The starting design is a nanobody of 116 residues, set against an IS110 family transposase from Corynebacterium. Both chains are numbered sequentially, not by an antibody scheme.

Target sequence: MAYDFVIGMDVGKYFHHACVLDPQGRQVLSKRINQHEGSLRKIFGKFLTSDAEVLVVVDQPNNIGRLTVTVAQAIGADVRYLPGL

Starting design: EVKLVESGGGLVQPGGSLRLSCAASGSIVIIEDMGWYRQTPGKQRDLVADIEDDGSLLYGDSVKGRFTISRDNTKNTVYLQMNSLKPEDTAVYYCYGFVDGEGFYWGQGTQVTVSS

In silico complex, binder last:
């Protein structure tokens, strides 16, 4: 399945670093995001239009990454875990 | 409930300019991010420009240097100045706004046609 955007999340206790890539792999956005549901809905939702396929990749899906995974799934993005990088 | 109304679309020759406006009404809530998407027939929607509540700007690659987004918070209005227009800019332009706790609101769209 081809994705229109891939959002890489380096999750942290208080902040996340989000990097958004287009289908050509070019960086569209690189930004720190607060550990807050509204902030996560805002960043993911900018790229989740009704006809866009979005993948969110998290480096830690449990504990400190749980909110990120939960929000991504709730708004309809696919989520994958990228271990140890 | 927030209602977004776009205006300023129309027909323009290549190399011309248009200025789009999008006014938010029907709510006293703070609208955080505002921006523009466009829909070209047969293609996916493109994020054209976004202005965040902290003033950060985001532009699509194809419009960088030609389009400028701005907003007037006292009127809850976002603007898109479009210069050096090309036929490939032809699309329906949609305004959006994000409200924390409510999500994204979308306008009905305004047609921009760039043709000789």
């Amino acid at each position: 399945m081809a994705y229109d955007f891939v959002i890489g999340m380096d999750v942290g206790k208080y902040f996340h670093h989000a990097c958004v890539l287009d289908p050509q792999g070019r960086q569209v956005l690189s930004k720190r995001i607060n550990q807050h549901e509204g902030s996560l809905r805002k960043i993911f939702g900018k790229f989740l239009t009704s006809d866009a396929e979005v993948l969110v990749v998290v480096d830690q899906p449990n504990n400190i990454g749980r909110l990120t995974v939960t929000v991504a799934q709730a708004i309809g993005a696919d989520v994958r875990y990228l271990p140890g990088l | 409930e927030v209602k977004l109304v776009e205006s300023g679309g129309g027909l323009v020759q290549p190399g011309g300019s248009l200025r789009l406006s999008c006014a938010a009404s029907g709510s006293i809530v703070i609208i955080e991010d505002m921006g523009w998407y466009r829909q070209t027939p047969g293609k996916q929607r493109d994020l054209v420009a976004d202005i965040e509540d902290d003033g950060s700007l985001l532009y699509g690659d194809s419009v960088k240097g030609r389009f400028t987004i701005s907003r007037d918070n006292t009127k809850n209005t976002v603007y898109l100045q479009m210069n050096s227009l090309k036929p490939e800019d032809t699309a329906v332009y949609y305004c959006y706004g994000f409200v924390d706790g409510e999500g994204f609101y979308w306008g009905q769209g305004t047609q921009v046609t760039v043709s000789s």

The nanobody lies across a lysine-rich helical surface and the neighbouring strands. Its Glu32 and Asp33 (CDR1) and Asp50 and Glu52 (CDR2) form salt bridges among target Lys31, Lys42 and Lys46. In CDR3, Phe98 rests against target Arg41 and Lys42, and Phe104 against Lys42, Gly45 and Lys46.

The framework also takes part. Its Tyr37 hydrogen-bonds to the backbone of target Lys46, Gln44 hydrogen-bonds to target Asp4, and Leu47 meets target Phe47. Binder Asp61 pairs with target Arg26 but lies near the like-charged Asp22.

All the structures and changes in binding described here come from computation, not experiment.

## Glu52 to Met

Replacing Glu52 with Met in CDR2 makes the modelled interaction much stronger. The glutamate's salt bridges to target Lys31 and Lys46 give way to nonpolar contact with Leu29 and Lys31. Elsewhere, binder Asp53 and Asp54 gain bridges to target Lys42 and Lys31, and binder Asp100 hydrogen-bonds to target His36. Methionine probably suits the hydrophobic strand surface while its neighbours take over the charge pairing. This becomes the best design so far.

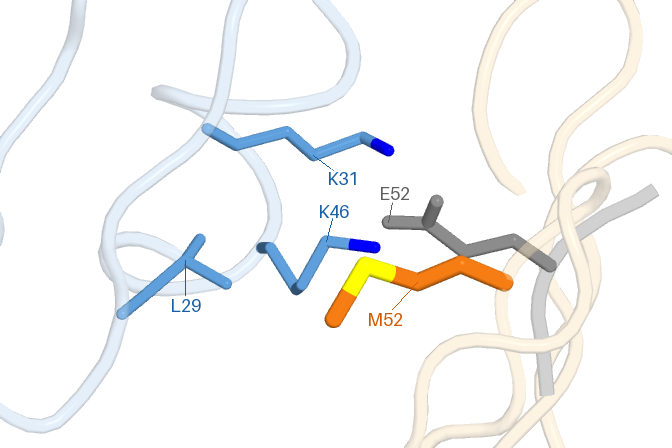
Glu52 to Met beside target Leu29, Lys31 and Lys46, with the old side chain gray, the new one orange and target residues blue. In every panel, a dashed line is a polar contact in that particular model; the discussion ignores those that don't recur across predictions.

## Phe98 to Val

Val in place of Phe98, in CDR3, is predicted to be very damaging. In the best design so far, the ring covers target Gly38, Arg41 and Lys42. Valine is probably too short to span that helical surface, and the variant cannot be placed reliably. Phe98 stays.

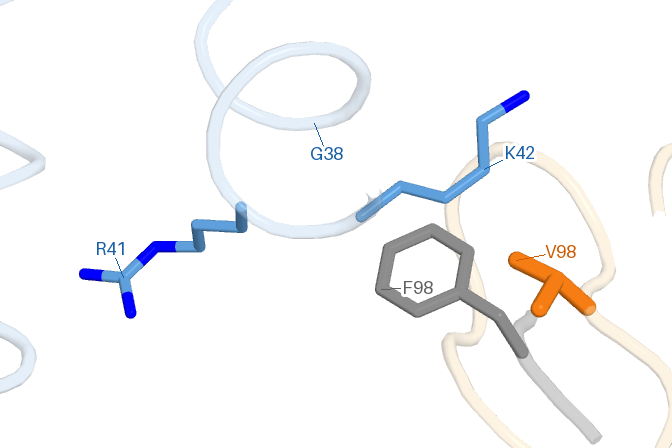
Phe98 to Val, with target Gly38, Arg41 and Lys42.

## Phe104 to Leu

When Phe104 in CDR3 becomes Leu, the modelled interaction gets much weaker. The ring lies over target Gly45, between Lys42 and Lys46, where glycine's lack of a side chain leaves room for a flat group. Branched leucine may fit this space poorly, though no dependable structure emerges to show it. The replacement is dropped.

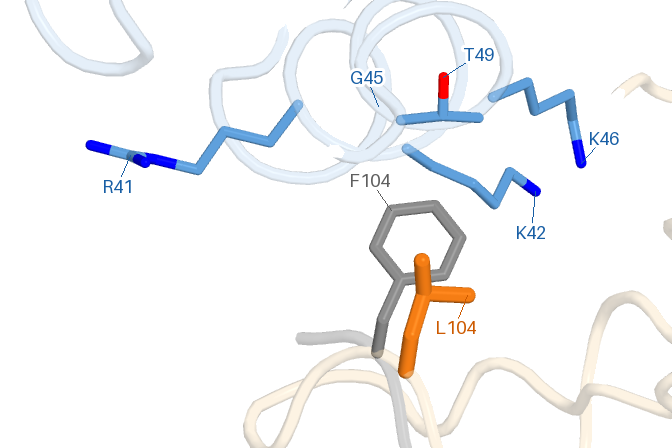
Phe104 to Leu, with target Arg41, Lys42, Gly45, Lys46 and Thr49.

## Phe98 to Trp

Changing Phe98 to Trp is predicted to be tolerated, with essentially no change in binding. The larger ring covers the same target residues, Gly38, Arg41 and Lys42, while binder Asp100 loses its hydrogen bond to target His36. The site appears to accept extra aromatic bulk without rewarding it, and Phe98 is kept.

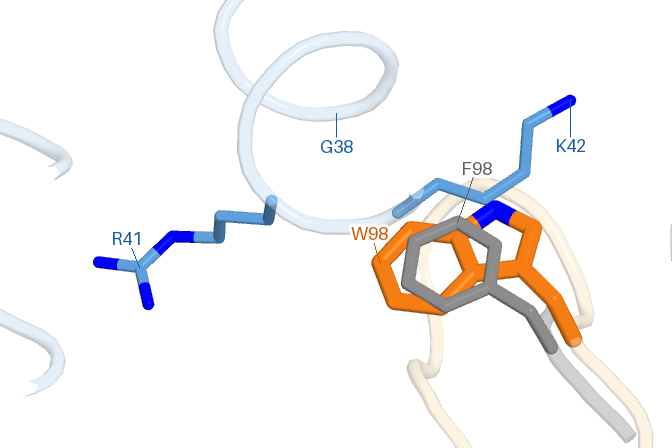
Phe98 to Trp, with target Gly38, Arg41 and Lys42.

## Leu58 to Ile

With Ile replacing Leu58 in CDR2, the modelled interaction stays about the same. Leucine only grazes target Val28 and Phe47, whereas isoleucine settles against Leu29. The two isomers seem to offer comparable hydrophobic cover for this patch. The best design so far retains Leu58.

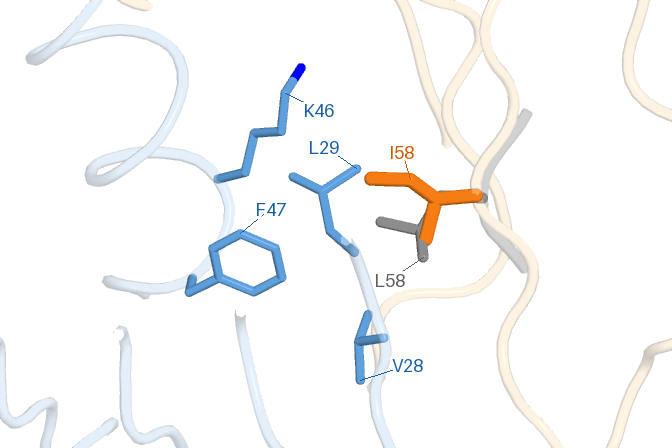
Leu58 to Ile, with target Val28, Leu29, Lys46 and Phe47.

## Phe98 to Leu

Replacing Phe98 with Leu greatly weakens the modelled interaction. No reliable arrangement is found to succeed the ring's contacts with target Gly38, Arg41 and Lys42. Since valine also fares badly and tryptophan is tolerated, a broad aromatic face seems to matter beyond hydrophobicity alone. Leucine is not adopted.

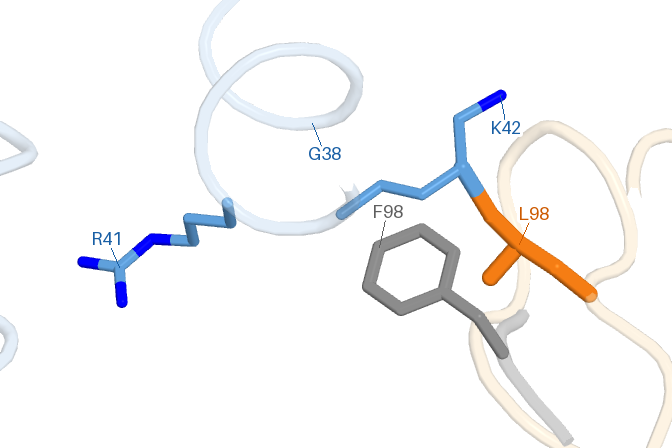
Leu replacing Phe98, near target Gly38, Arg41 and Lys42.

## Leu58 to Phe

Phe at the position of Leu58 is predicted to be strongly damaging. The ring makes firmer contact with target Val28 than leucine does, so the contacts do not explain the loss. A rigid, bulkier group may be hard to accommodate here. Leu58 remains.

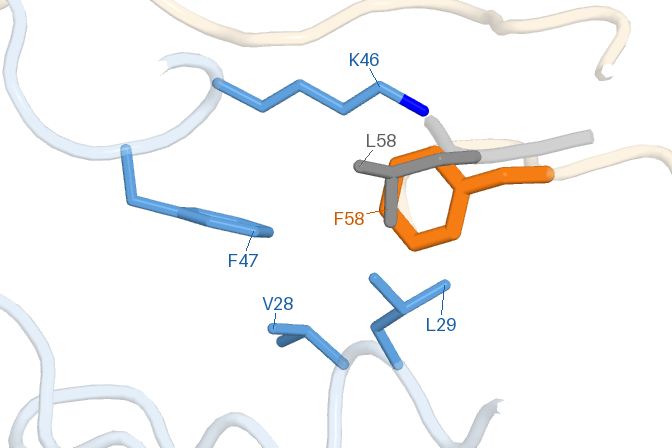
Leu58 to Phe, with target Val28, Leu29, Lys46 and Phe47.

## Leu58 to Thr

The modelled interaction gets far weaker when Leu58 becomes Thr. Leucine's light touch on target Val28 and Phe47 looks dispensable, yet the variant has no trustworthy placement. Threonine branches like isoleucine but is smaller and carries a hydroxyl, so it probably covers the nonpolar patch less well. It is set aside.

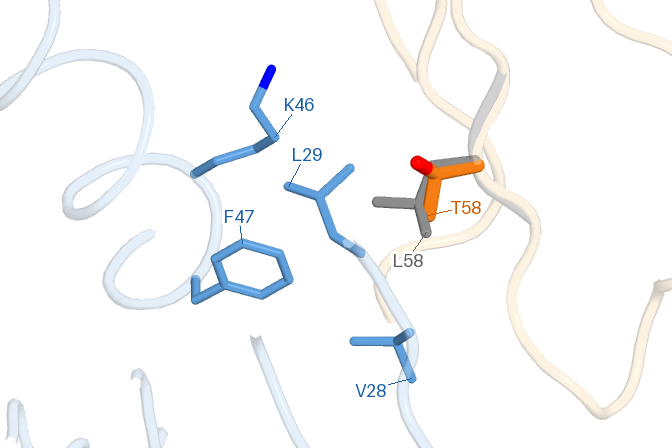
Leu58 to Thr, laid onto the earlier design's pose, with target Val28, Leu29, Lys46 and Phe47.

## Leu58 to Ser

Changing Leu58 to Ser is predicted to do severe damage. Serine offers even less nonpolar surface to target Val28 and Phe47, and the complex again cannot be modelled with confidence. The variants together suggest a need for a medium-sized aliphatic side chain, and leucine is kept.

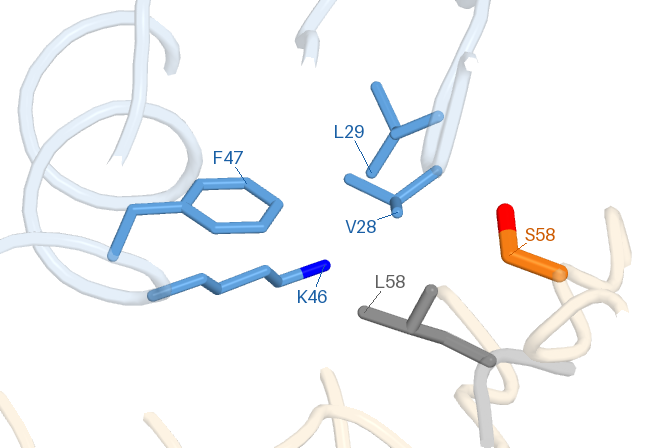
Ser replacing Leu58, near target Val28, Leu29, Lys46 and Phe47.

## Asp50 to Ser

Ser in place of Asp50, in CDR2, leaves the modelled interaction much weaker. The aspartate lies against target Lys46 and forms a salt bridge with it. Serine has neither the charge nor the reach, which probably accounts for the uncertain placement of this design. Asp50 stays.

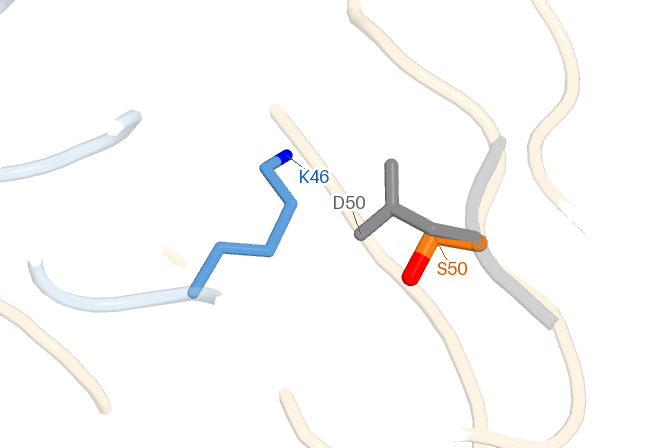
Asp50 to Ser, laid onto the earlier design's pose, with target Lys46.

## Asp50 to Gln

Replacing Asp50 with Gln is predicted to be highly damaging. Glutamine is longer and can form hydrogen bonds, but cannot reproduce the salt bridge to target Lys46, and no convincing complex results. With both a short and a long neutral residue faring badly, charge is the likely requirement. Aspartate is retained.

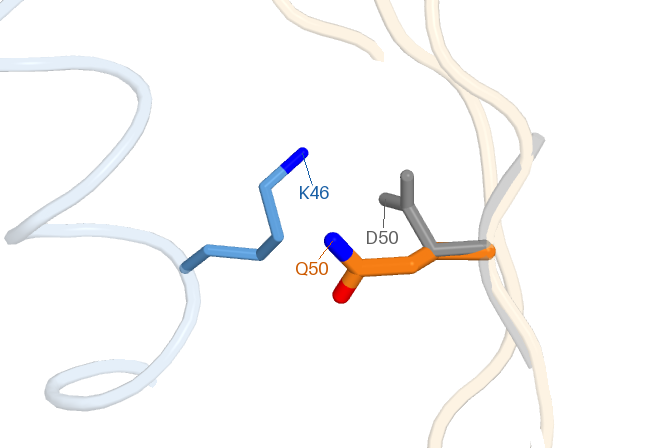
Asp50 to Gln, laid onto the earlier design's pose, with target Lys46.

## Ser56 to Asp

Changing Ser56 to Asp in CDR2 is predicted to be advantageous. Serine only brushes target Lys31, while aspartate forms a salt bridge with it. The gain plausibly comes from giving this lysine another acidic partner alongside binder Asp54. The best design so far now carries Met52 and Asp56.

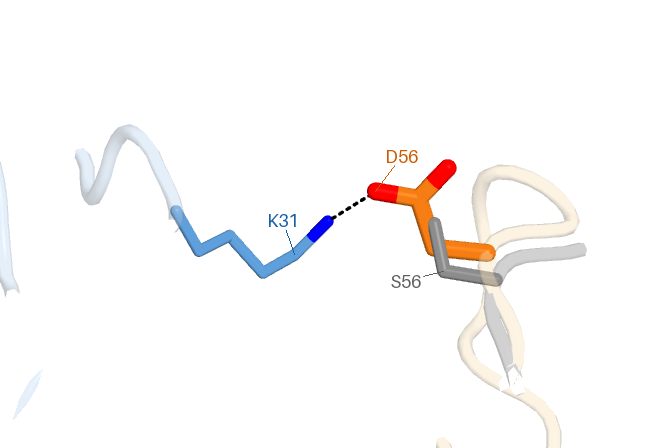
Ser56 to Asp, with target Lys31.

## Phe98 to Val, with Asp56 present

In this background, replacing Phe98 with Val makes the modelled interaction much weaker. This time a structure shows the loss: valine keeps contact with target Lys42 but not Gly38 or Arg41. Binder Leu58, Asp100 and Phe104 lose contacts with target Leu29, His36 and Lys42 respectively, and binder Asp61 approaches the like-charged target Asp22. The ring apparently helps seat the wider interface, and it stays.

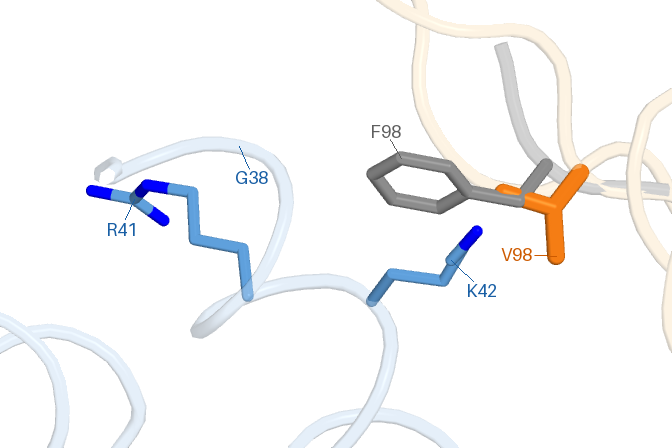
Phe98 to Val in the Asp56 design, with target Gly38, Arg41 and Lys42.

## Phe104 to Tyr

With Phe104 changed to Tyr, the modelled interaction gets stronger. The ring still covers target Lys42, Gly45 and Lys46, and the residue now hydrogen-bonds to the backbone of both lysines. Binder Trp106 also gains contact with target Thr49. These additions seem to outweigh the loss of binder Asp100's bond to target His36 and the approach of binder Asp61 to target Asp22. Tyr104 joins Met52 and Asp56 in the best design so far.

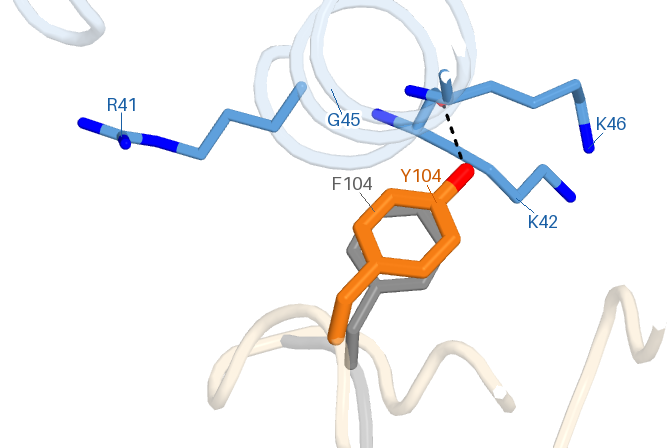
Phe104 to Tyr, with target Arg41, Lys42, Gly45 and Lys46.

## Glu32 to Asp

Shortening Glu32 to Asp in CDR1 is predicted to be very damaging. The charge is unchanged, but the salt bridge to target Lys42 dwindles to a marginal contact. Binder Tyr104 also loses its bond to the backbone of target Lys46, although binder Asp61 moves clear of target Asp22. Glutamate's extra methylene seems necessary for reach, and Glu32 is kept.

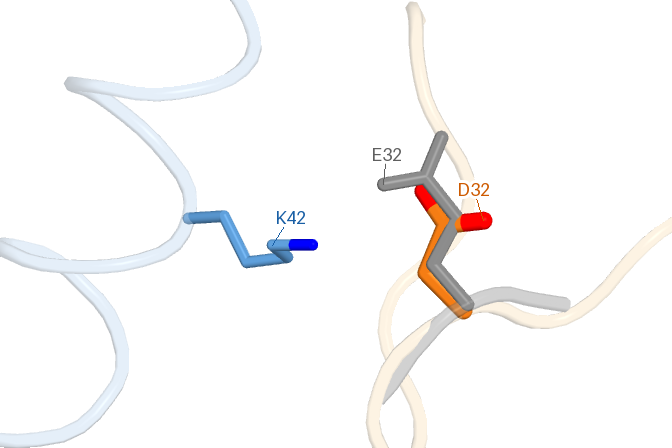
Glu32 to Asp, with target Lys42.

## Asp100 to Thr

Thr replacing Asp100 in CDR3 makes the modelled interaction far weaker. The aspartate now only skims target His36 and Gly38, and threonine makes no consistent contact. Binder Phe98 loses target Arg41, while binder Asp61 gains contact with target Arg26. The direct contacts hardly explain so large an effect; aspartate may support the loop's shape or complement the positive surface. It remains in place.

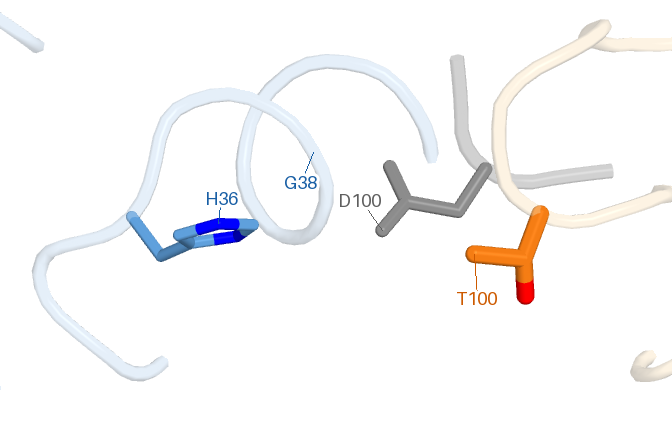
Asp100 to Thr, with target His36 and Gly38.

## Asp56 to Tyr

The replacement of Asp56 with Tyr is predicted to be severely damaging. Tyrosine lies against target Leu29 and Lys31 and hydrogen-bonds to the backbone of Ser30, but gives up the Lys31 salt bridge. Binder Asp61 moves against target Arg26 and away from Asp22, while binder Phe98 loses target Arg41 and binder Tyr104 loses its bond to target Lys46. Neutral serine costs less here, so the ring's bulk probably adds to the loss of charge by shifting the nanobody. Asp56 stays.

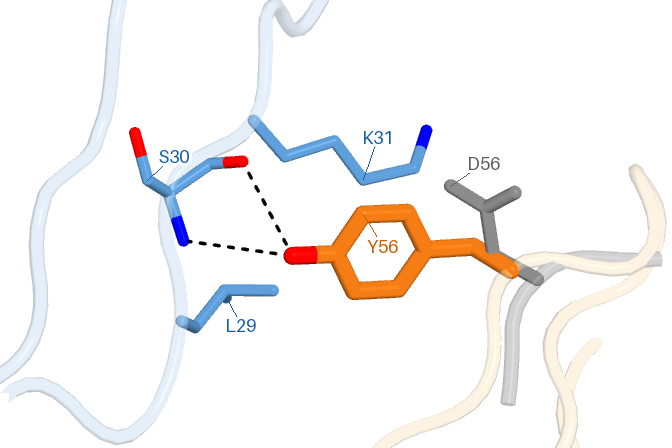
Asp56 to Tyr, with target Leu29, Ser30 and Lys31.

## Tyr104 to Glu

When Tyr104 becomes Glu, the modelled interaction weakens greatly. An acid might seem suited to target Lys42 and Lys46, but tyrosine covers their side chains and Gly45 while bonding to the backbone. The variant has no reliable placement, suggesting that charge cannot stand in for the ring. Tyrosine is retained.

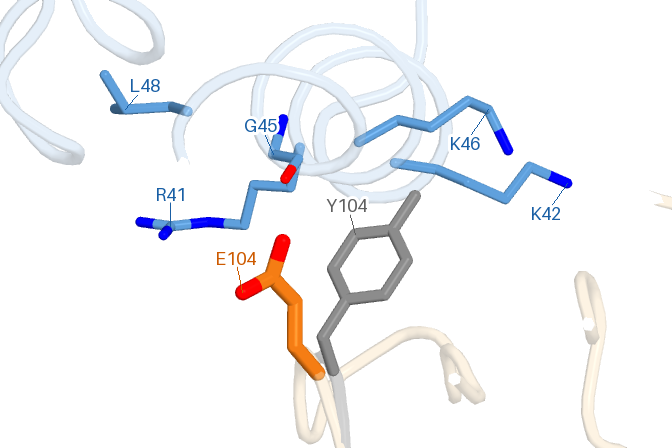
Tyr104 to Glu, laid onto the earlier design's pose, with target Arg41, Lys42, Gly45, Lys46 and Leu48.

## Phe98 to Glu

Glu in place of Phe98 is predicted to cause heavy damage. Although target Arg41 and Lys42 are both positive, no credible complex forms in the model. The ring probably works by lying along their hydrocarbon stems, a role glutamate fills poorly. Phe98 is kept.

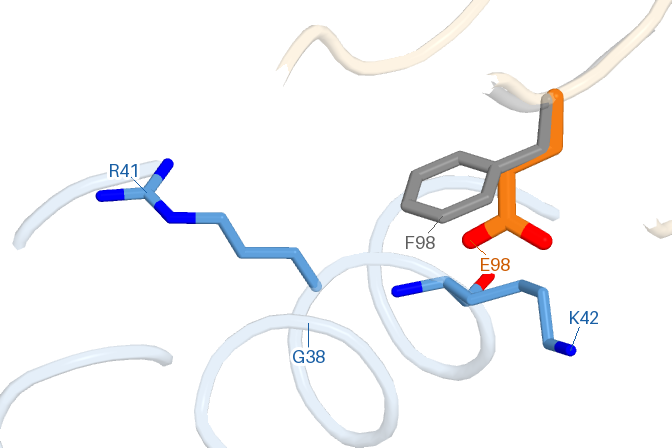
Phe98 to Glu, laid onto the earlier design's pose, with target Gly38, Arg41 and Lys42.

## What the target wants

The best design overall carries Glu52 to Met, Ser56 to Asp and Phe104 to Tyr. Its modelled interaction is much stronger than that of the start, and its interface is predicted with confidence.

Final design: EVKLVESGGGLVQPGGSLRLSCAASGSIVIIEDMGWYRQTPGKQRDLVADIMDDGDLLYGDSVKGRFTISRDNTKNTVYLQMNSLKPEDTAVYYCYGFVDGEGYYWGQGTQVTVSS

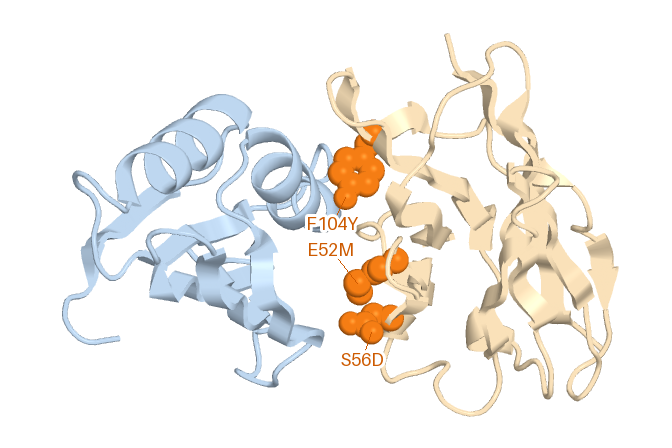
The whole final complex, with the target pale blue, the binder pale orange and the side chains that differ from the start as orange spheres.

The predictions favor acids placed to reach three target lysines. Binder Glu32, Asp33 and Asp53 serve Lys42, Asp33 and Asp50 serve Lys46, and Asp54 and Asp56 serve Lys31. Over the helical surface they favor aromatic rings: Phe or Trp at binder position 98, and Tyr ahead of Phe at 104. Beside target Val28, Leu29 and Lys31, they favor moderate nonpolar side chains, with Met at binder position 52 and Leu or Ile at 58. Framework contacts from Tyr37, Gln44, Leu47, Asp61 and Trp106 complete the interface, though these positions are untested.

The changes to avoid, on these predictions, are trading either CDR3 ring for an aliphatic or acidic residue, neutralizing Asp50, shortening Glu32, putting a bulky ring at 56 or 58, and making 58 small and polar. Even the lightly engaged Leu58 and Asp100 call for care, since a faint contact does not mean that a position is free to vary.